The target is a DUF2750 domain-containing protein from Mycobacteriales, possibly a single domain of it: MDETSAGAAAAAILDELVGPFYDADGVTGYLGLDGDDLARMVAAEQVIWVPLAGGTPVFPAWQFPDGRWVDERLLTVWQALRRAAEPWTAACWMCAPSADLDDQTAITYLTRGPRDPRRLDTVLARASEDGARWLQ

The starting binder is a nanobody of 119 residues: QVQLVESGGGLVQAGGSLRLSCAASGYNPNIIMLGWYRQAPGKERELVAGILRLGDKTYYADSVKGRFTISRDNAKNTVYLQMNSLKPEDTAVYYCAALDATYLFTIYWGQGTQVTVSS

In silico complex, binder last:
Amino acid sequence: MDETSAGAAAAAILDELVGPFYDADGVTGYLGLDGDDLARMVAAEQVIWVPLAGGTPVFPAWQFPDGRWVDERLLTVWQALRRAAEPWTAACWMCAPSADLDDQTAITYLTRGPRDPRRLDTVLARASEDGARWLQ
Amino acid sequence: QVQLVESGGGLVQAGGSLRLSCAASGYNPNIIMLGWYRQAPGKERELVAGILRLGDKTYYADSVKGRFTISRDNAKNTVYLQMNSLKPEDTAVYYCAALDATYLFTIYWGQGTQVTVSS
């Protein structure tokens, strides 16, 4: 059996769902950070990240919708999910469309819809509810 | 540890239908995708259909789009593959699979169920 080929197909689905990604050099160049700053942000959940197969973090580009900084609304949702889930699980959650969010992802719902604080409240309530079930 | 048990395989004539079931137990919150792979003799195992555990997003190989439907019943922890308009080329052992994000791209496999489509 070729588990490497099977894993590659699954990874391609996840890459399409969650990507595209910056690597560390891309993020540090983009945000004007040094590598020590980025490592601290990763450890403190101050940036959205997922590990590649070797553990190396990569950074979904959608977290920078204005092209400058991590979107604080998305980061708040990420932090809520990370209390209960691994990085890939949290990222997939944010990228999955839901009927409760007008058939949008949490990302699109928060960043392309009306700037209404109730939208963040709705997404956080869903994240908290799912996280609570995961910890049972 | 997640355990996957397939059923529903068999012999069917071309144009016919089969429904595969996969009962899953031992879930953890980081099982992010469930799916079906298939492997014909002498060929590589290929992804046929996948469904995210979190949300309703599905994936289908081009060769089965429009003919196969993946779904799940969360109450029964069961994933289904409805296979319609079957072709001899669909003959393979079908494996249920679970992708575990805890171990990054670790795939747990069922034991497989044979599907044979005769012309």
């Amino acid at each position: 059996m070729d588990e490497t080929s099977a894993g590659a197909a699954a990874a391609a689905i996840l890459d399409e769902l969650v990507g595209p990604f910056y690597d560390a050099d891309g993020v540090t160049g983009y945000l004007g950070l040094d590598g020590d700053d980025l490592a601290r942000m990763v450890a403190a959940e101050q940036v959205i990240w997922v590990p590649l197969a070797g553990g190396t973090p990569v950074f979904p580009a959608w977290q920078f919708p204005d092209g400058r900084w991590v979107d604080e609304r998305l980061l708040t949702v990420w932090q809520a999910l990370r209390r209960a889930a691994e990085p890939w699980t949290a990222a997939c959650w944010m990228c999955a469309p839901s009927a409760d969010l007008d058939d949008q992802t949490a990302i699109t719902y928060l960043t392309r819809g009306p700037r209404d604080p109730r939208r963040l409240d709705t997404v956080l309530a869903r994240a908290s509810e799912d996280g609570a079930r995961w910890l049972q | 540890q997640v355990q996957l048990v397939e059923s529903g395989g068999g012999l069917v004539q071309a144009g016919g239908s089969l429904r595969l079931s996969c009962a899953a137990s031992g879930y953890n919150p980081n099982i992010i995708m469930l799916g079906w792979y298939r492997q014909a003799p002498g060929k590589e195992r290929e992804l046929v259909a996948g469904i995210l555990r979190l949300g309703d997003k599905t994936y289908y190989a081009d060769s089965v789009k429009g003919r196969f439907t993946i779904s799940r019943d969360n109450a029964k922890n069961t994933v289904y593959l409805q296979m319609n308009s079957l072709k001899p080329e669909d003959t393979a052992v079908y494996y249920c699979a679970a992708l575990d994000a805890t171990y990054l791209f670790t795939i747990y496999w069922g034991q497989g169920t044979q599907v044979t489509v005769s012309s």

The site is mostly helical and largely hydrophobic. One stretch of the target presents Ala6, Ala9, Ala10, Ile13, Leu14 and Leu17, while Trp88, Thr89, Trp93 and Trp134 extend the surface, with the acidic Glu86 in a loop. The nanobody meets it with its binding loops (CDR1, CDR2 and CDR3) and part of its framework. Numbering runs sequentially along each chain and follows no antibody scheme. All structures and binding outcomes here are computed rather than measured.

Does the Asn30Tyr variant gain or lose affinity relative to the starting design? It is predicted to lose affinity. In CDR1, Asn30 rests against the target's Glu86 and hydrogen bonds to that residue's backbone and to Thr89. Tyrosine keeps the packing but drops the hydrogen bonds, and the binder's Pro29 loses contact with the target's Trp134. The ring probably cannot place a polar group where the short amide does.

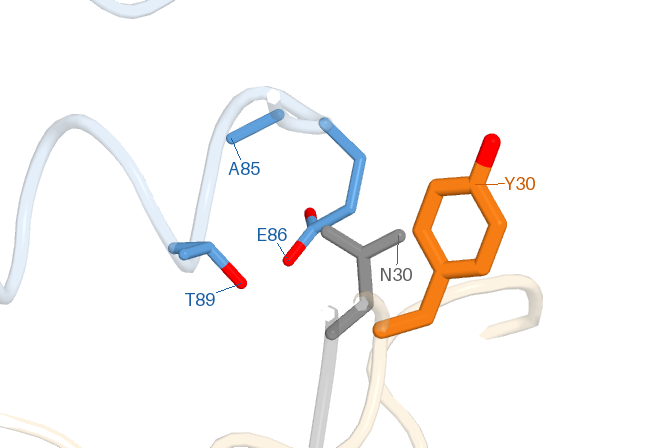
Asn30Tyr is shown near the target's Ala85, Glu86 and Thr89, with the old side chain gray, the new one orange and target residues blue. In every panel, a dashed line is a polar contact in that particular model; a bond that most other predictions lack is treated as absent in the text.

How does Leu99Ala alter the interaction? The modelled interaction is diminished. Leu99, in CDR3, lies against the target's Ala10 and Leu14, whereas alanine only grazes Ala10. Shortening the side chain likely leaves this hydrophobic patch poorly covered.

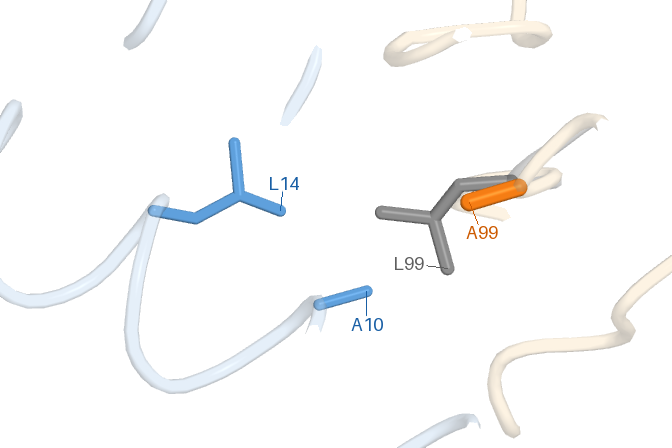
Leu99Ala is shown beside the target's Ala10 and Leu14.

What do Leu99Gly and Ala101Leu together do to binding? They sharply erode predicted binding. Glycine removes the side chain that covers the target's Ala10 and Leu14, while leucine adds bulk where CDR3's Ala101 lightly brushes the target's Trp88 and Thr89. No reliable bound arrangement emerges, so the new contacts are unknown and neither replacement can take the blame alone.

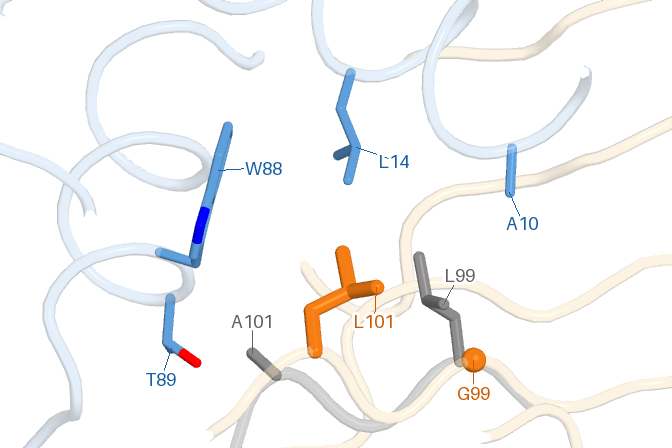
Leu99Gly and Ala101Leu appear with the target's Ala10, Leu14, Trp88 and Thr89.

Does pairing Asn30Leu with Phe105Thr damage the interface? Yes, binding is expected to suffer badly. Leucine lacks the amide that Asn30 offers the target's Glu86 and Thr89, and threonine is smaller and more polar than CDR3's Phe105, which leans on the target's Leu14 and Trp88. Either loss could matter, but the complex is too uncertain to tell.

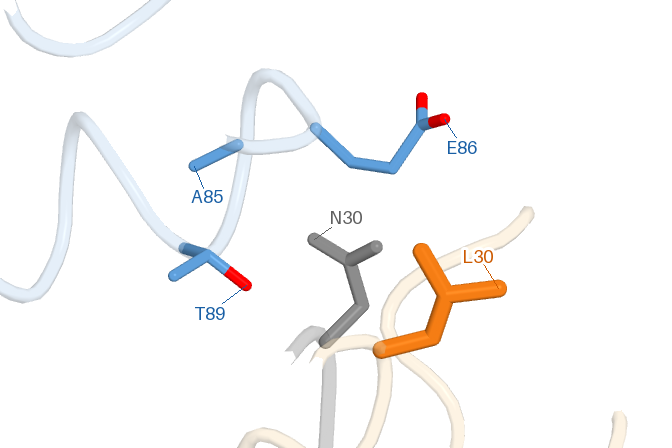
Asn30Leu is drawn with the target's Ala85, Glu86 and Thr89.

Is affinity gained or lost with Met33Leu and Lys57Arg? The prediction is a gain. In CDR1, Met33 contacts the target's Ile13, and leucine reaches Ala10 as well. In CDR2, lysine and arginine at position 57 both just skim the target's Leu17. A snugger fit for the branched leucine is plausible, though no variant separates the two replacements. Both are carried forward in the new running best.

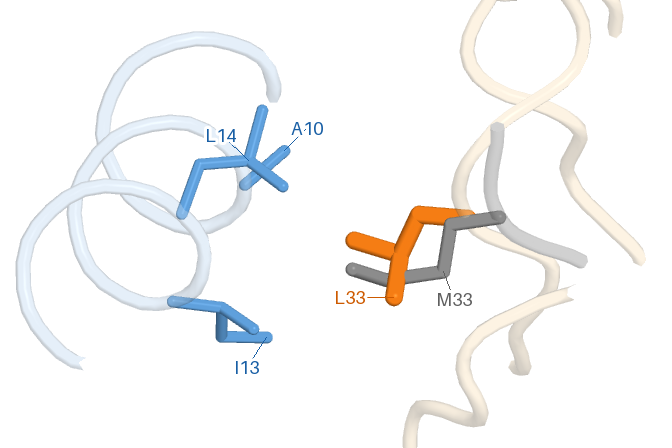
Met33Leu is shown with the target's Ala10, Ile13 and Leu14.

How does the interaction respond to Ala101Tyr? It is predicted to be greatly diminished. In the running best, Ala101 sits just within reach of the target's Glu86, Trp88 and Thr89. With tyrosine there, the binder cannot be placed with confidence. Since this is the only change, it suggests there is too little room for a large ring.

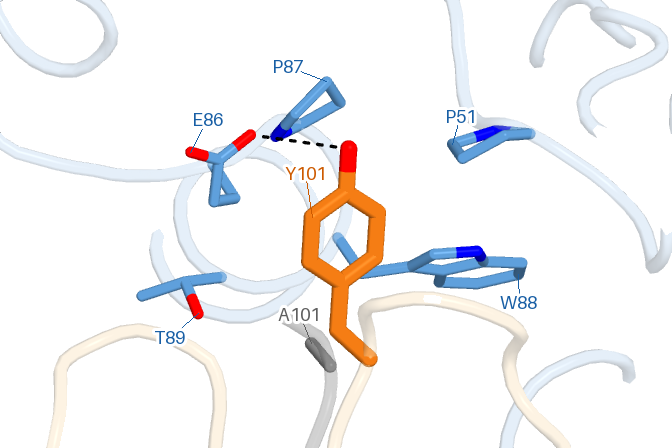
Ala101Tyr appears among the target's Pro51, Glu86, Pro87, Trp88 and Thr89.

How does Thr102Ile change binding? It erodes computed binding severely. Thr102, in CDR3, hardly meets the target's Glu86, while isoleucine presses against it. Elsewhere, the binder's Leu52 gains contact with the target's Cys92, and the binder's Arg57 hydrogen bonds to the target's backbone at Cys95. However, the binder's Asn30 loses its hydrogen bonds, and its Leu104 leaves the target's Pro51. The interface seems to shift, giving up more than it gains.

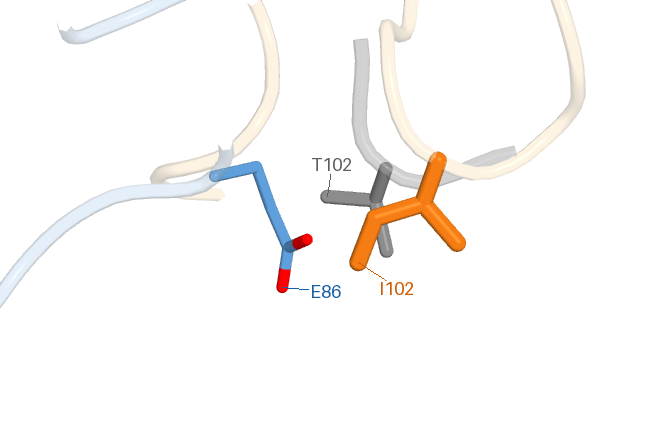
Thr102Ile is shown next to the target's Glu86.

Do Asn30Leu and Ala101Gln together harm the interface? Yes, predicted binding suffers heavily, and there is no dependable structure to inspect. The pair removes the amide that bonds to the target's Glu86 and Thr89 while putting a longer side chain beside those same residues. Both changes are plausible causes, but their effects cannot be separated.

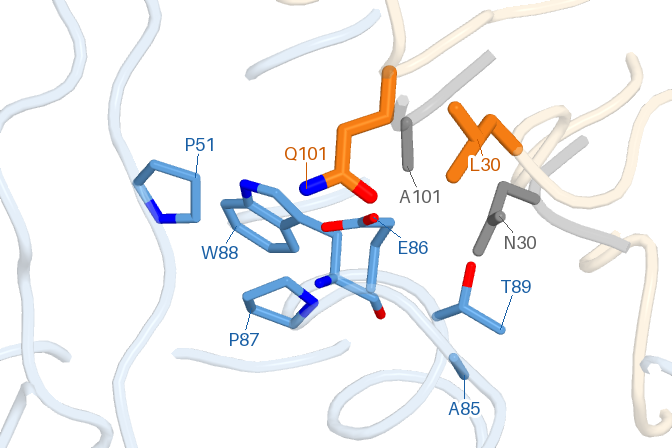
Asn30Leu and Ala101Gln are drawn with target residues including Glu86, Trp88 and Thr89.

Does Thr102Arg gain or lose affinity against the running best? It loses affinity in the prediction. Arginine turns threonine's glancing contact with the target's Glu86 into packing, but no salt bridge appears despite the opposite charges. The contacts do not explain the loss, although with isoleucine too, closer contact here brings no benefit.

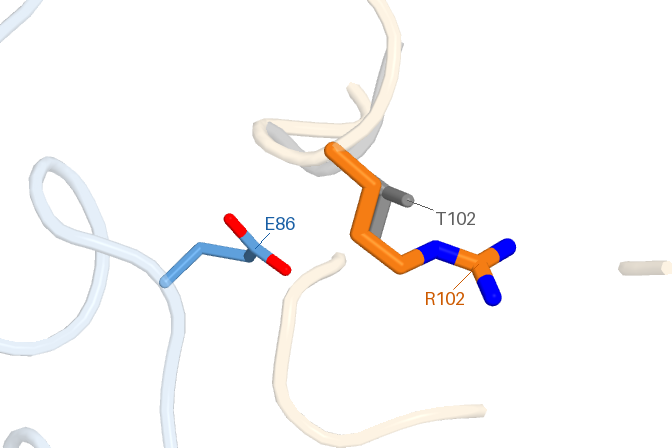
Thr102Arg is shown beside the target's Glu86.

What effect does Tyr59Arg have on the interaction? The computed interaction is diminished. Tyr59, in CDR2, rests on the target's Ile13. Arginine keeps that contact and adds a salt bridge to the target's Glu16. The binder's Ile32 also gains contact with the target's Trp88, and the binder's Glu44 is no longer near the like charge of the target's Asp2. These changes look helpful, so they leave the outcome unexplained. Perhaps a flat ring covers Ile13 better than a flexible, charged chain.

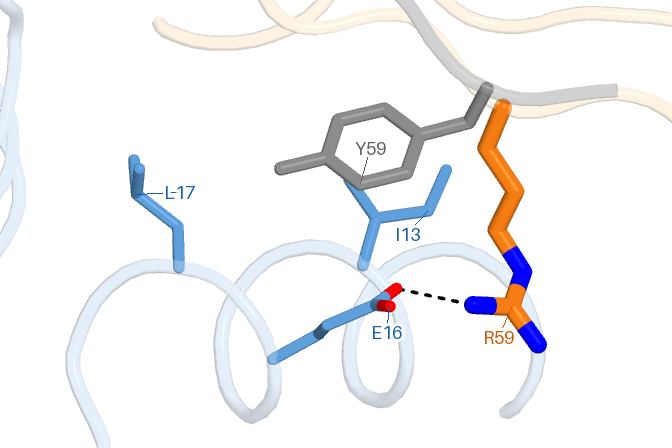
Tyr59Arg appears with the target's Ile13, Glu16 and Leu17.

What does Leu54Phe do to binding? It boosts predicted binding. Leu54, in CDR2, sits against the target's Trp93 and Trp134. Phenylalanine retains both and extends to Thr89 and Cys92, so the larger aromatic side chain probably fills this tryptophan-lined patch more completely. The replacement joins the running best.

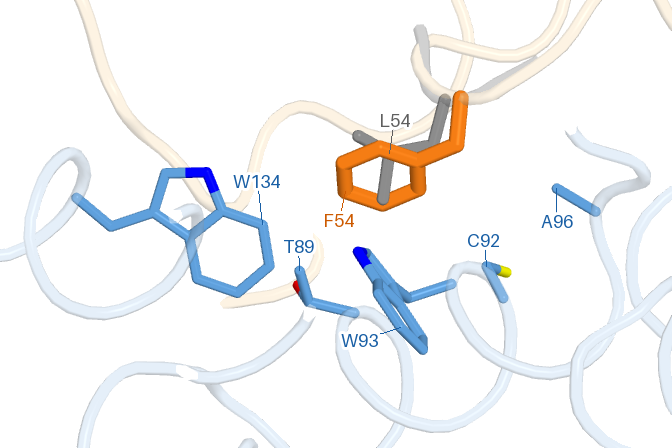
Leu54Phe is shown among the target's Thr89, Cys92, Trp93, Ala96 and Trp134.

Is the interface damaged by Gly55Pro together with Ala101His? Yes, binding is expected to suffer greatly, and the variant has no trustworthy placement on the target. Beforehand, CDR2's Gly55 only brushes the target's Ala96 and Pro97, as Ala101 does the target's Glu86, Trp88 and Thr89. Proline may strain the loop and histidine may crowd its neighbours, but neither is tested alone.

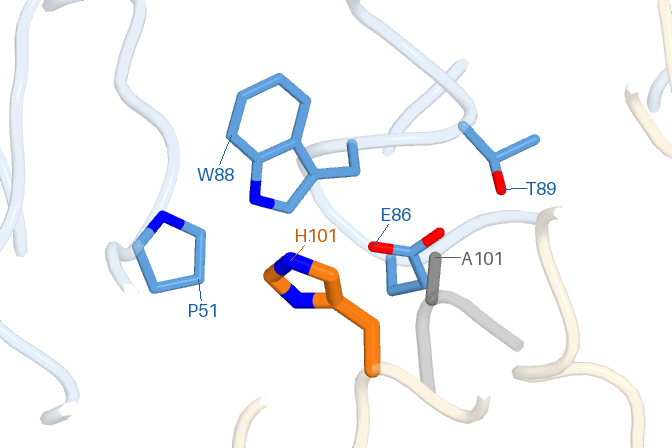
Ala101His is drawn with the target's Pro51, Glu86, Trp88 and Thr89.

Does affinity rise or fall with Tyr59Gly? Predicted affinity falls. Glycine gives up the packing on the target's Ile13 and makes no lasting contact of its own. The binder's Arg57 settles against the target's Leu17, while framework residue Trp109 loses a hydrogen bond to the target's Glu3. Together with the arginine variant, this suggests that the tyrosine ring is useful at position 59.

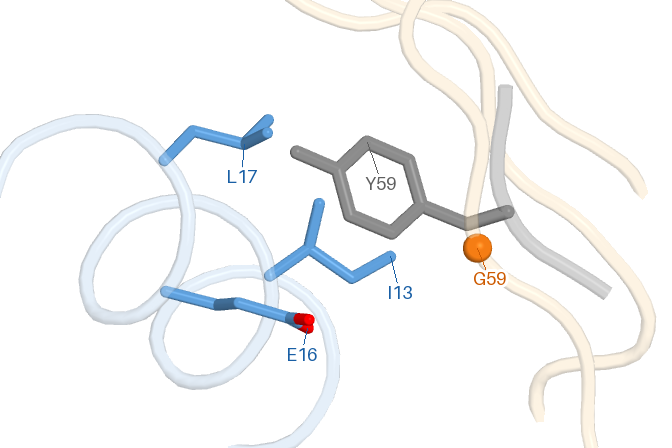
Tyr59Gly is shown with the target's Ile13, Glu16 and Leu17.

How does Phe105Leu alter the interaction? The modelled interaction is enhanced. In the running best, Phe105 lies against the target's Ala11 and Ala53, having left its original partners, Leu14 and Trp88. Leucine returns to those larger hydrophobic residues, where it may fit more easily. That apparently outweighs losses elsewhere: the binder's Leu33 and Arg45 part from the target's Ala10 and Met1, respectively, and the binder's Trp109 loses its hydrogen bond to the target's Glu3. This variant becomes the running best.

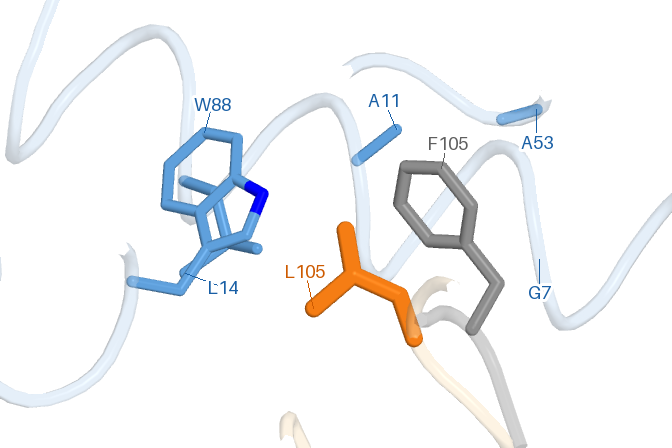
Phe105Leu appears with the target's Gly7, Ala11, Leu14, Ala53 and Trp88.

How does binding change with Leu99Tyr? It is predicted to erode sharply. Tyrosine contacts the target's Ala10 and Leu14 just as leucine does, and the binder's Leu33 and Arg45 even regain their contacts with the target's Ala10 and Met1. Nothing in these contacts accounts for the drop, though a rigid ring with a polar tip may suit this hydrophobic spot poorly.

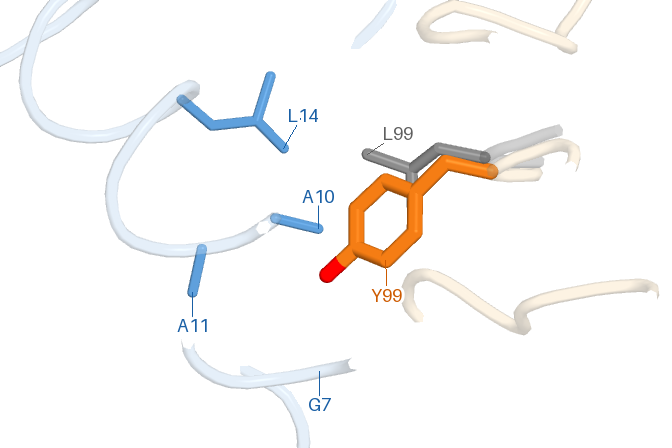
Leu99Tyr is shown beside the target's Gly7, Ala10, Ala11 and Leu14.

The best design overall carries Met33Leu, Leu54Phe, Lys57Arg and Phe105Leu. It is predicted to bind far better than the starting nanobody, and its interface is modelled with confidence.

Its sequence is: QVQLVESGGGLVQAGGSLRLSCAASGYNPNIILLGWYRQAPGKERELVAGILRFGDRTYYADSVKGRFTISRDNAKNTVYLQMNSLKPEDTAVYYCAALDATYLLTIYWGQGTQVTVSS

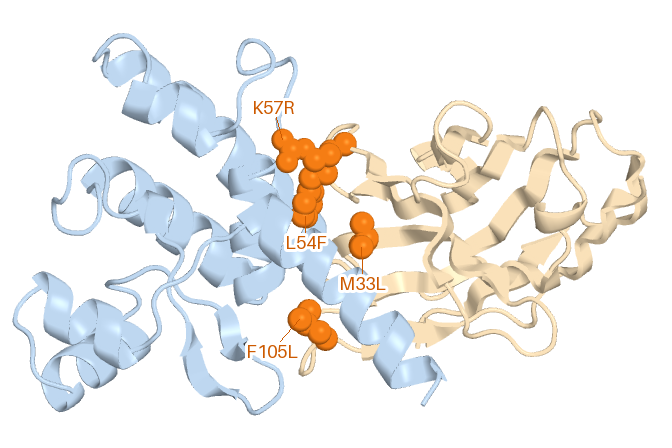
The whole final complex is shown with the target pale blue, the binder pale orange and the side chains that differ from the start as orange spheres.

So what does this target want from a binder? The predictions favor hydrophobic side chains sized to each patch. That means phenylalanine at binder position 54 against the target's Trp93 and Trp134, leucine at 99 over Ala10 and Leu14, and leucine at 105 against Leu14 and Trp88. On the target's Ile13, they favor tyrosine at 59 and leucine at 33, the latter supported only in combination with arginine at 57. The binder's framework residues Tyr37, Leu47 and Trp109 also cover the target around Ala6 and Ala9, though no variant tests them.

Near the target's Glu86 and Thr89, the predictions favor compact binder residues: a hydrogen-bonding asparagine at 30, alanine at 101 and threonine at 102. They argue against adding bulk at those positions, shrinking Leu99 or swapping it for tyrosine, and trading the ring of Tyr59 for a salt bridge.